# A nanobody against an aromatic pocket and its polar rim

The site on the SnoaL-like domain protein from Shimia posed two chemical problems at once. Its helices and strands enclosed a pocket rich in aromatic side chains, while a loop along the rim exposed backbone groups, an asparagine and acidic residues. A binder spanning both had to cover nonpolar surface and replace the hydrogen bonds that the rim would otherwise make with water.

Target sequence: MLSSMTAFFAAWSETDAAKRADALESTMAETFSYCDPNAAESIGDLETLNSYIGLFIQYAPGATAAVVNCSATQGHHRVTVAFRMADGSEKLGQYFVELDAEGRVTRMVGFAGLGEPE

Starting nanobody (VHH) sequence: QVQLQESGGGLVQAGDSLRLSCAASGRISVMFNMGWFRQAPGKEREFVAASGSGTYYADSVKGRFTISRNNAKNTVYLQMNSLKPEDTAVYYCVAFFVPPFFPSFTEARAAYWGQGTQVTVSS

Predicted complex (target, then binder):
């Protein structure tokens, strides 16, 4: 739910890889899939996900990712996230999120921007 | 550790085509966008193309260059058609990390570089 998404995106600024792994393990379902527009492929295991987030921390030092809005339709979640760089620049995106019965993430699909009409 | 090895450069005439290849070693396929920068004599390096969850091109090469990727072989290709003398440059294979929602391909985000391969287009 919202707490799992808060925990997930807090991991994007956790520089200690072991602590980040523990946080992801408690947040993600045993079987899950993660993708966003800039990952090369879908990510379906904790080791790869932890490494991917570690690269964000390495190549965007001081940046954060934070949930800024959340809505749901019949248990399907749209989570709006702000990625903020240390220089103050910000990009918004939205994740489609599926959860299991225990509230752990089974699927996350990230979309850049807010889907503005042309 | 990731190592990038380019091949396929050479001397061609204007209007010709050339295909560059870049083989990567190590764990690159899911964590990086692979692509190409080039540096013409006396110029700064410039982005050419990248392949990840989508494909991205510099305006100067759109419609002429096509990037493709074979994840099973950890290899990216740059098909360069309708080559012009202005395309003369050293072409570098690059592995980028691009943060979510920031599709910007700058040198600051280039984690690994190949040694470069020379492309020369004579008029």
């Amino acid at each position: 739910m919202l707490s799992s998404m808060t925990a997930f995106f807090a991991a994007w600024s956790e520089t200690d890889a072991a602590k980040r792994a523990d946080a992801l393990e408690s947040t993600m379902a045993e079987t899950f899939s993660y993708c966003d527009p800039n990952a090369a492929e879908s990510i379906g295991d904790l080791e790869t996900l932890n490494s991917y987030i570690g690269l964000f921390i390495q190549y965007a030092p001081g940046a954060t990712a934070a949930v800024v809005n959340c809505s749901a339709t019949q248990g399907h979640h749209r989570v709006t996230v702000a990625f903020r760089m240390a220089d103050g620049s910000e990009k918004l995106g939205q994740y489609f999120v599926e959860l299991d019965a225990e509230g752990r993430v089974t699927r996350m699909v990230g979309f850049a921007g807010l889907g503005e009409p042309e | 550790q990731v190592q990038l090895q380019e091949s396929g450069g050479g001397l061609v005439q204007a209007g010709d085509s050339l295909r560059l290849s870049c083989a990567a070693s190590g764990r690159i396929s899911v964590m990086f966008n692979m692509g190409w920068f080039r540096q013409a004599p006396g110029k700064e390096r410039e982005f050419v193309a990248a392949s990840g969850s989508g494909t991205y091109y510099a305006d100067s090469v759109k419609g002429r260059f096509t990037i493709s990727r074979n994840n099973a072989k950890n290899t990216v290709y740059l098909q360069m058609n309708s080559l012009k003398p202005e395309d003369t440059a050293v072409y570098y294979c690059v592995a980028f990390f691009v943060p979510p929602f920031f599709p910007s391909f700058t040198e600051a985000r280039a984690a690994y570089w190949g040694q470069g391969t020379q492309v020369t287009v004579s008029s």

Nothing here was measured: all structures were modelled, and each outcome came from comparing computed assessments of the interface. Residues are numbered sequentially along each chain, not by an antibody scheme. Each variant was made from, and compared with, the best design up to that point, called the parent.

## The helical face and the rim loop

The first variant combined M31L in CDR1 with S53Q in CDR2. Met31 had rested on the target's helical residues Ser51 and Leu55, and Ser53 had lain against target Pro37, hydrogen bonding to its backbone. The variant was predicted to bind better and became the parent. Leu31 added target Tyr52, while Gln53 bonded to the backbone of target Asp36 and Ala39, although binder Val30 lost its hold on the rim. Either substitution could have supplied the gain.

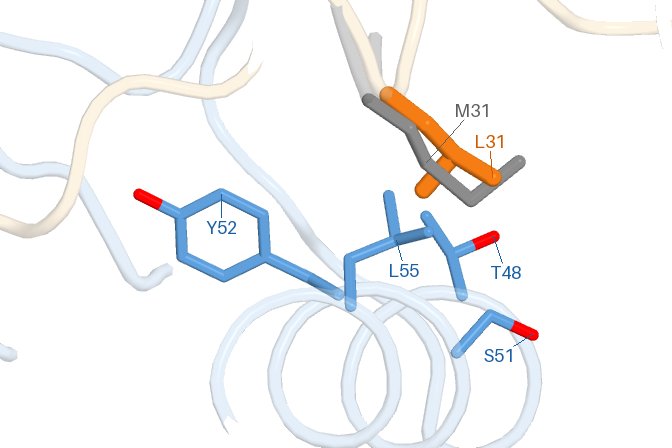
M31L is shown with the old side chain in gray, the new one in orange, and target Thr48, Ser51, Tyr52 and Leu55 in blue. Here and below, any dashes link polar atoms that lie close in one sampled model; the description keeps to bonds found in a majority of the models.

G52D in CDR2 came with F97I in CDR3. Gly52 had only grazed target Ala40, whereas Phe97 had spread across Tyr52, Leu55, Phe56 and Tyr59 on the target's helical face. This pair underperformed in silico. Ile97 kept only Leu55 and Tyr59, Asp52 merely brushed target Pro37, and binder Leu31 left the helix. Lost aromatic packing was a plausible cause, as was a new carboxylate beside an acidic loop.

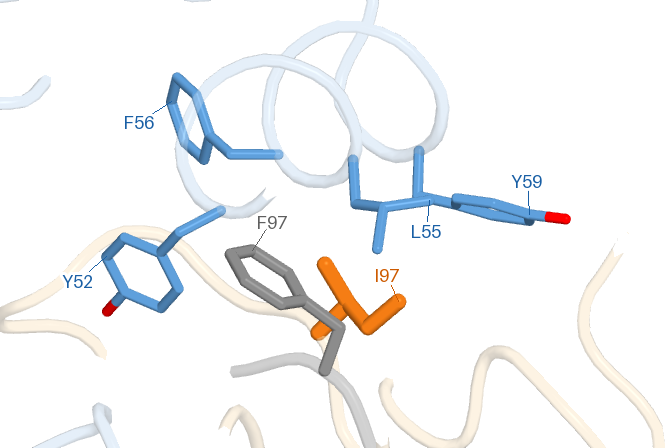
F97I is shown against target Tyr52, Leu55, Phe56 and Tyr59.

G54Q and P103D altered CDR2 and CDR3, where Gly54 had made no lasting contact and Pro103 had skimmed target Lys91. The variant outperformed the parent in silico, and both substitutions were carried forward. Neither new residue engaged the target steadily, so direct contacts did not explain the result. Elsewhere, binder Arg27 and Val30 gained packing against target Glu47 and Glu41, respectively, while binder Gln53 lost its bond to target Asp36.

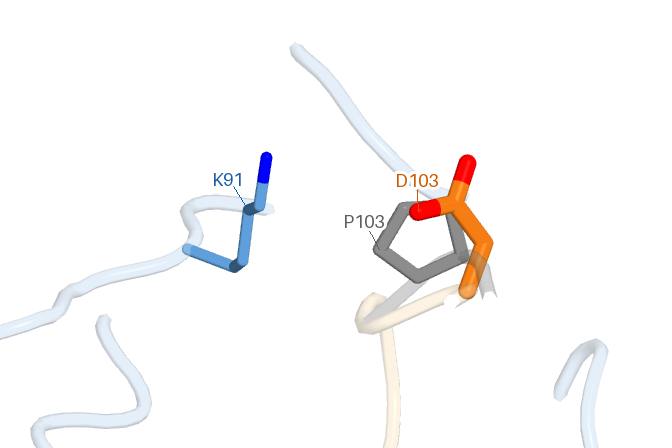
P103D is shown beside target Lys91.

## The pocket and its flanks

F97S and F101H both fell in CDR3. Phe97 had covered the helical face, and Phe101 had sat in the pocket among target Pro37, Phe83, Leu92, Gly93, Tyr95, Gly110, Phe111 and Ala112. The variant was predicted to bind far worse, and it could not be placed reliably on the target. Putting polar side chains at two hydrophobic sites probably undermined the fit, though their shares could not be separated.

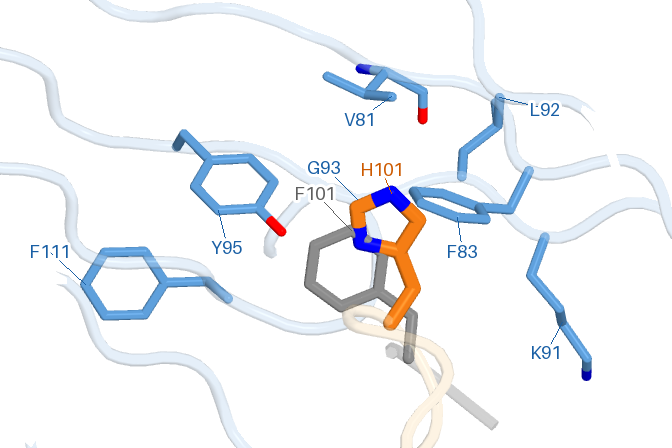
F101H is shown among target residues including Val81, Phe83, Tyr95 and Phe111.

N33P in CDR1 was paired with Q53S. Asn33 had hydrogen bonded to target Asn38, and Gln53 had leaned on target Pro37. Predicted binding was worse than the parent's. Pro33 scarcely reached Asn38, while Ser53 bonded to the Pro37 backbone. Proline cannot donate a hydrogen bond and restricts the backbone, which may have mattered, but the effect of the serine was not isolated.

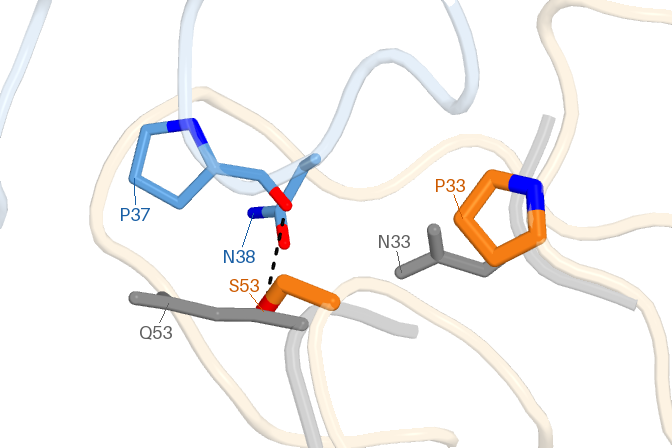
Q53S and N33P are shown with target Pro37 and Asn38.

The single substitution L31D replaced a leucine that by then lay against target Ile43, Thr48 and Tyr52. It underperformed in silico. Asp31 touched target Leu55 instead, and binder Arg27 lost its salt bridge to target Glu47. A short, charged side chain probably suited this largely nonpolar patch poorly, since it would shed water without finding a complementary charge.

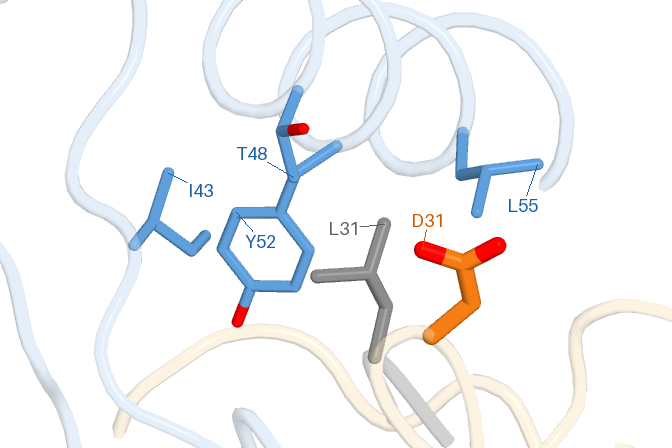
L31D is shown with target Ile43, Thr48, Tyr52 and Leu55.

F32I and P100T were tested together. Phe32 in CDR1 had contacted target Leu55, and Pro100 in CDR3 had nestled among target Trp12, Asp36, Phe56 and Phe83. The variant underperformed by a wide margin in silico, with no dependable bound arrangement. Proline may have both filled the pocket and shaped the CDR3 turn, although removal of the Phe32 ring could also have contributed.

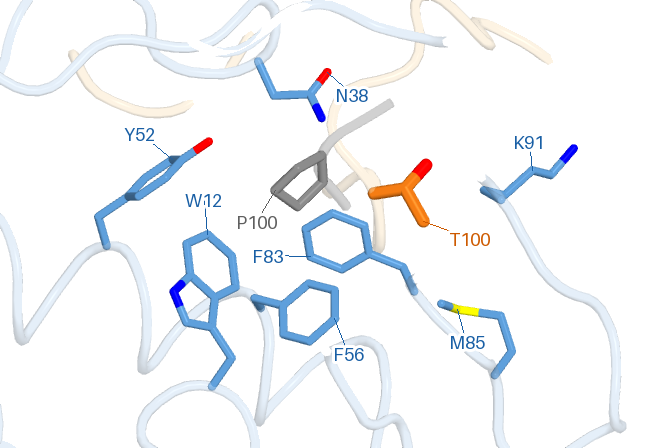
P100T is shown among target residues including Trp12, Asn38, Phe56 and Phe83.

Next came R27K with P99M. Arg27 in CDR1 had formed a salt bridge with target Glu47 and a hydrogen bond with Thr48. Pro99 in CDR3 had touched target Phe56 and Met85 and bonded through its backbone to Asn38. The pair was predicted to bind far worse. Lys27 held no steady contact, whereas Met99 kept the proline's partners, and neighboring binder Val98 lost its backbone bond to target Asn38. The cost may have reflected the missing arginine contacts, a more flexible CDR3, or both.

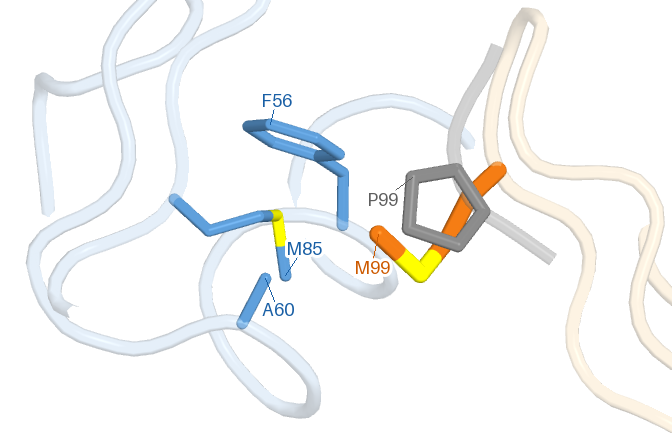
P99M is shown with target Phe56, Ala60 and Met85.

F101D changed only the binder ring that lay between target Pro37 and the strands lining the pocket. Predicted binding was far worse, and no trustworthy placement emerged. This variant isolated the importance of position 101. The likely reason was that aspartate gave up broad nonpolar contact and would have to bury a charge among aromatic residues.

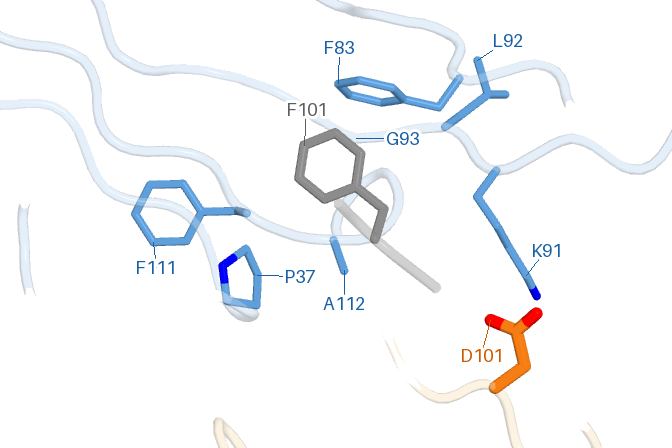
F101D is shown with the variant laid onto the parent's pose, near target Pro37, Phe83, Leu92 and Phe111.

## The helices and the CDR3 turn

F97T likewise stood alone, replacing the binder ring that spanned target Tyr52, Leu55, Phe56 and Tyr59. The variant was predicted to bind worse. Thr97 retained only Tyr59, and binder Asn33 lost its hydrogen bond to target Asn38. Like isoleucine and serine before it, threonine was apparently too small to cover this stretch of helix.

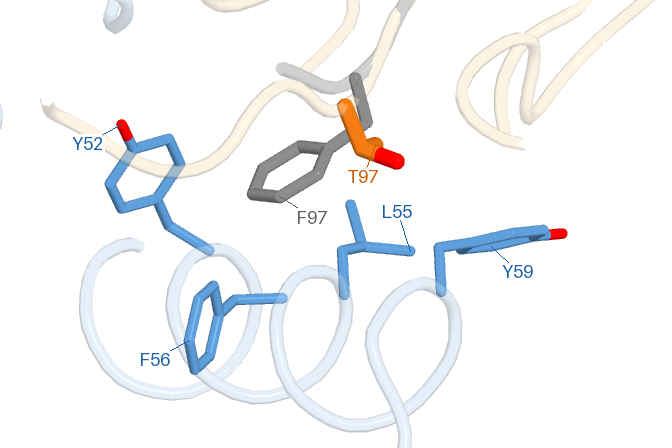
F97T is shown against target Tyr52, Leu55, Phe56 and Tyr59.

L31I was combined with Q53S. Leu31 had contacted target Ile43, Thr48 and Tyr52, and Gln53 had rested on target Pro37. The combination underperformed the parent in silico. Ile31 met Thr48 and Leu55 on the target but missed Ile43 and Tyr52, while Ser53 again bonded to the Pro37 backbone. Altered packing at position 31 was one possible cause, and the loss of binder Asn33's bond to target Asn38 was another.

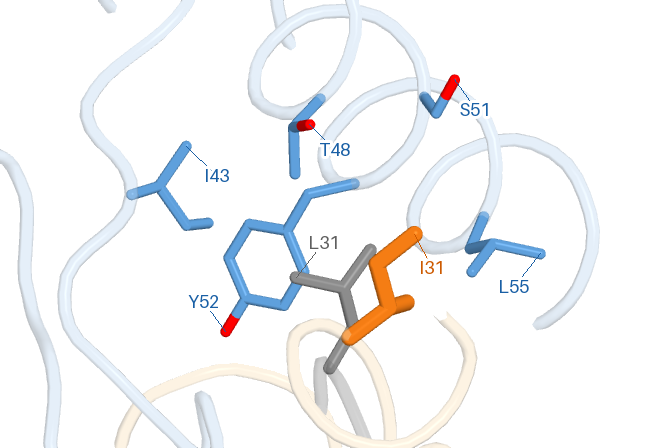
L31I is shown with target Ile43, Thr48, Ser51, Tyr52 and Leu55.

N33D and F101Y changed the binder amide that had bonded to target Asn38 and the binder ring that had filled the pocket. Together they were predicted to bind far worse, and the binder's position was left uncertain. The pocket may have had no room or polar partner for a tyrosine hydroxyl. However, Asp33 also brought a charge toward the acidic rim, so tyrosine alone could not be blamed.

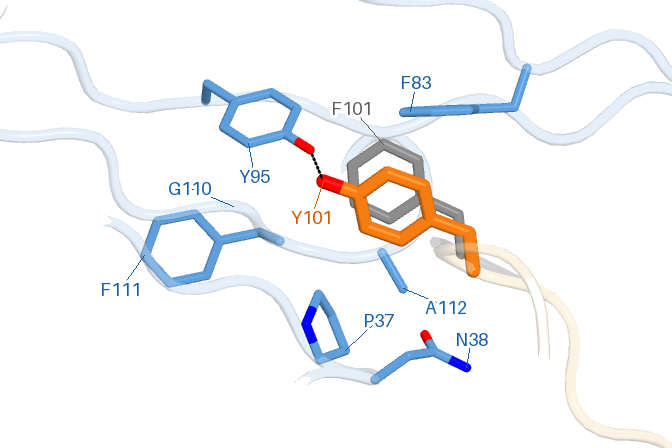
F101Y is shown among target residues including Pro37, Phe83, Tyr95 and Phe111.

N33S came with P99F. Asn33 and the backbone of Pro99 had both bonded to target Asn38, and the proline had also touched target Phe56 and Met85. This variant greatly underperformed in silico. Ser33 made only glancing contact with Asn38. Phe99 kept the backbone bond and Phe56 but exchanged Met85 for target Tyr59 and Ala60, while CDR1 lost contacts with target Ile43 and Glu47. As with methionine, extra nonpolar bulk may not have replaced proline's shape, although neither substitution was tested alone.

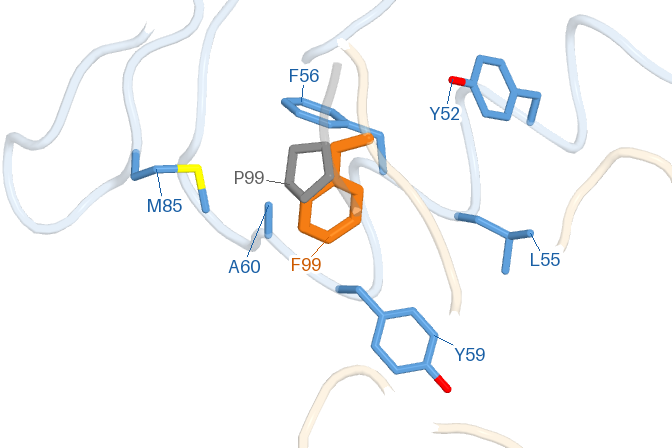
P99F is shown near target residues including Phe56, Tyr59, Ala60 and Met85.

L31I was then made by itself, at the leucine adjoining target Ile43, Thr48 and Tyr52. It was predicted to bind worse. Ile31 again settled on target Thr48 and Leu55, and new bonds from binder Asn33 and Gln53 to the rim backbone did not compensate. Branching close to the backbone probably kept isoleucine from reaching Tyr52. This substitution could therefore have accounted for the earlier result with Q53S.

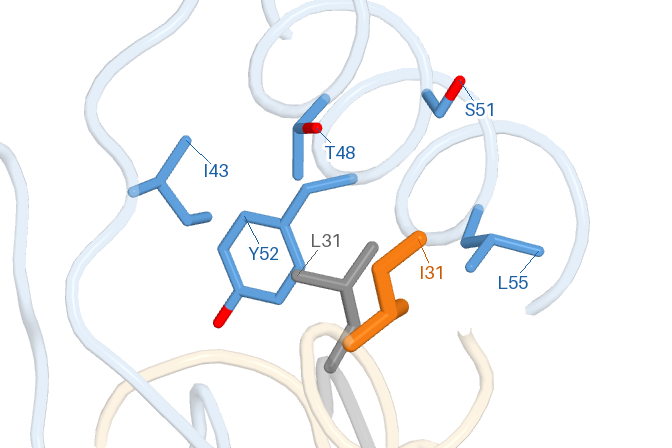
The lone L31I substitution is shown with target Ile43, Thr48, Ser51, Tyr52 and Leu55.

## The rim backbone and the adjoining nonpolar surfaces

Q53G removed the CDR2 side chain that had rested on target Pro37. The variant was predicted to bind far better and became the parent. Gly53 formed backbone-to-backbone hydrogen bonds with target Pro37 and Ala39, and binder Gln54 now bonded to Pro37 in the same way and packed against it. Binder Arg27 moved its salt bridge from target Glu47 to Glu41. Glycine's small size and conformational freedom probably let the two backbones approach closely enough to pair.

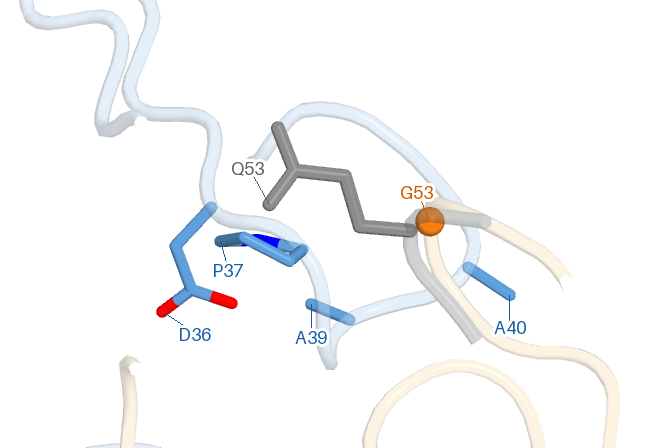
Q53G is shown with the earlier binder laid onto the variant's pose, beside target Asp36, Pro37, Ala39 and Ala40.

G53S and F101N replaced the glycine paired with the rim backbone and the phenylalanine seated in the pocket. In silico, the variant underperformed heavily. Ser53 still bonded to target Pro37 but not Ala39, and binder Gln54 lost its backbone bond. Asn101 reached only target Phe83 and Ala112. Both a looser rim and an underfilled pocket probably contributed.

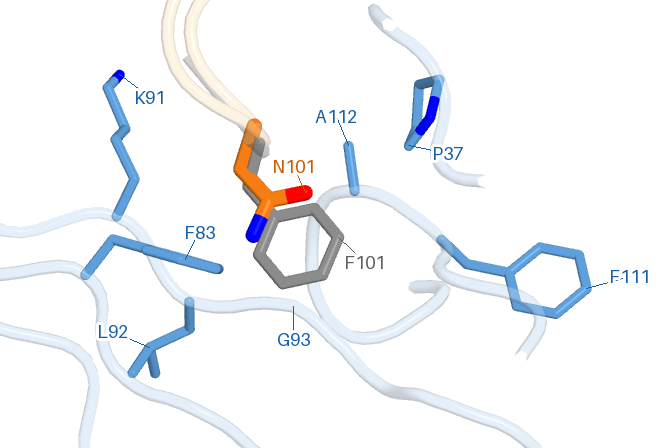
F101N is shown among target residues including Pro37, Phe83, Phe111 and Ala112.

G52L was paired with F101Q. Gly52 had lightly brushed target Pro37, Ala39 and Ala40, while Phe101 had packed broadly against the strands. The result was predicted to bind far worse. Gln101 touched target Phe83 and Gly93 and bonded to the Ala112 backbone, Leu52 made little contact, and binder Arg27 and Val30 lost their rim interactions. A hydrogen bond seemed a poor exchange for the aromatic ring, though leucine may also have disturbed the rim.

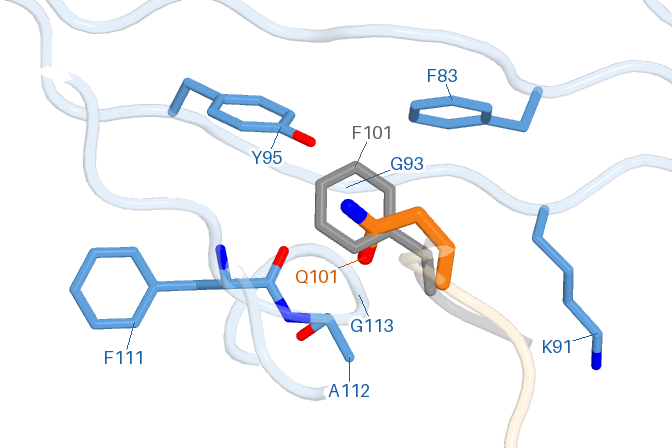
F101Q is shown among target residues including Phe83, Gly93, Tyr95 and Ala112.

L31M was combined with A111V in CDR3. In this parent, Leu31 had contacted target Ile43, Tyr52 and Leu55, and binder Ala111 had touched target Tyr59. Predicted binding was about the same, so the parent was retained. Met31 lay against target Thr48, Ser51, Tyr52 and Leu55, and Val111 stayed on Tyr59. Unlike aspartate and isoleucine, methionine here preserved the Tyr52 contact, which may explain the tolerance, although offsetting effects could not be excluded.

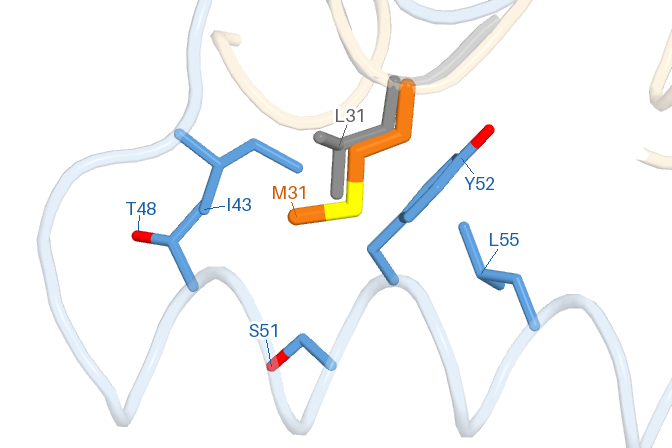
L31M is shown with target Ile43, Thr48, Ser51, Tyr52 and Leu55.

## The whole interface

The best design overall was the Q53G variant, which differed from the starting nanobody by M31L, S53G, G54Q and P103D. It was predicted to bind far better than the start, and its interface was modelled with confidence.

Final sequence: QVQLQESGGGLVQAGDSLRLSCAASGRISVLFNMGWFRQAPGKEREFVAASGGQTYYADSVKGRFTISRNNAKNTVYLQMNSLKPEDTAVYYCVAFFVPPFFDSFTEARAAYWGQGTQVTVSS

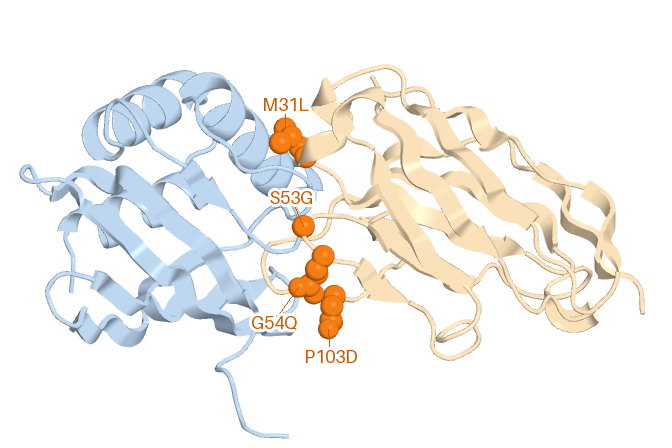
The final complex is shown with the target in pale blue, the binder in pale orange, and side chains that differ from the start as orange spheres.

In the pocket and on the helical face, the predictions favored a CDR3 rich in phenylalanine and proline. Single substitutions supported binder Phe101 against the strands and Phe97 across the helix, and every variant that replaced either fared worse. Binder Pro99 and Pro100 also appeared worth keeping, though that evidence came from paired substitutions. Binder Phe102 packed against the strands as well but was never varied.

At the rim, the predictions favored close backbone pairing, with glycine at binder position 53 providing the clearest gain. The preferred design also kept binder Gly52, the Asn33 amide beside target Asn38, and Arg27 near a target glutamate, none of which was tested alone. Binder position 31 was best served by a nonpolar side chain able to reach target Tyr52, namely leucine or perhaps methionine. The changes to avoid, by these predictions, were charge or branching near the backbone at 31, smaller side chains at 97, polar or charged ones at 101, and bulk at 53 that could hold CDR2 away from the rim.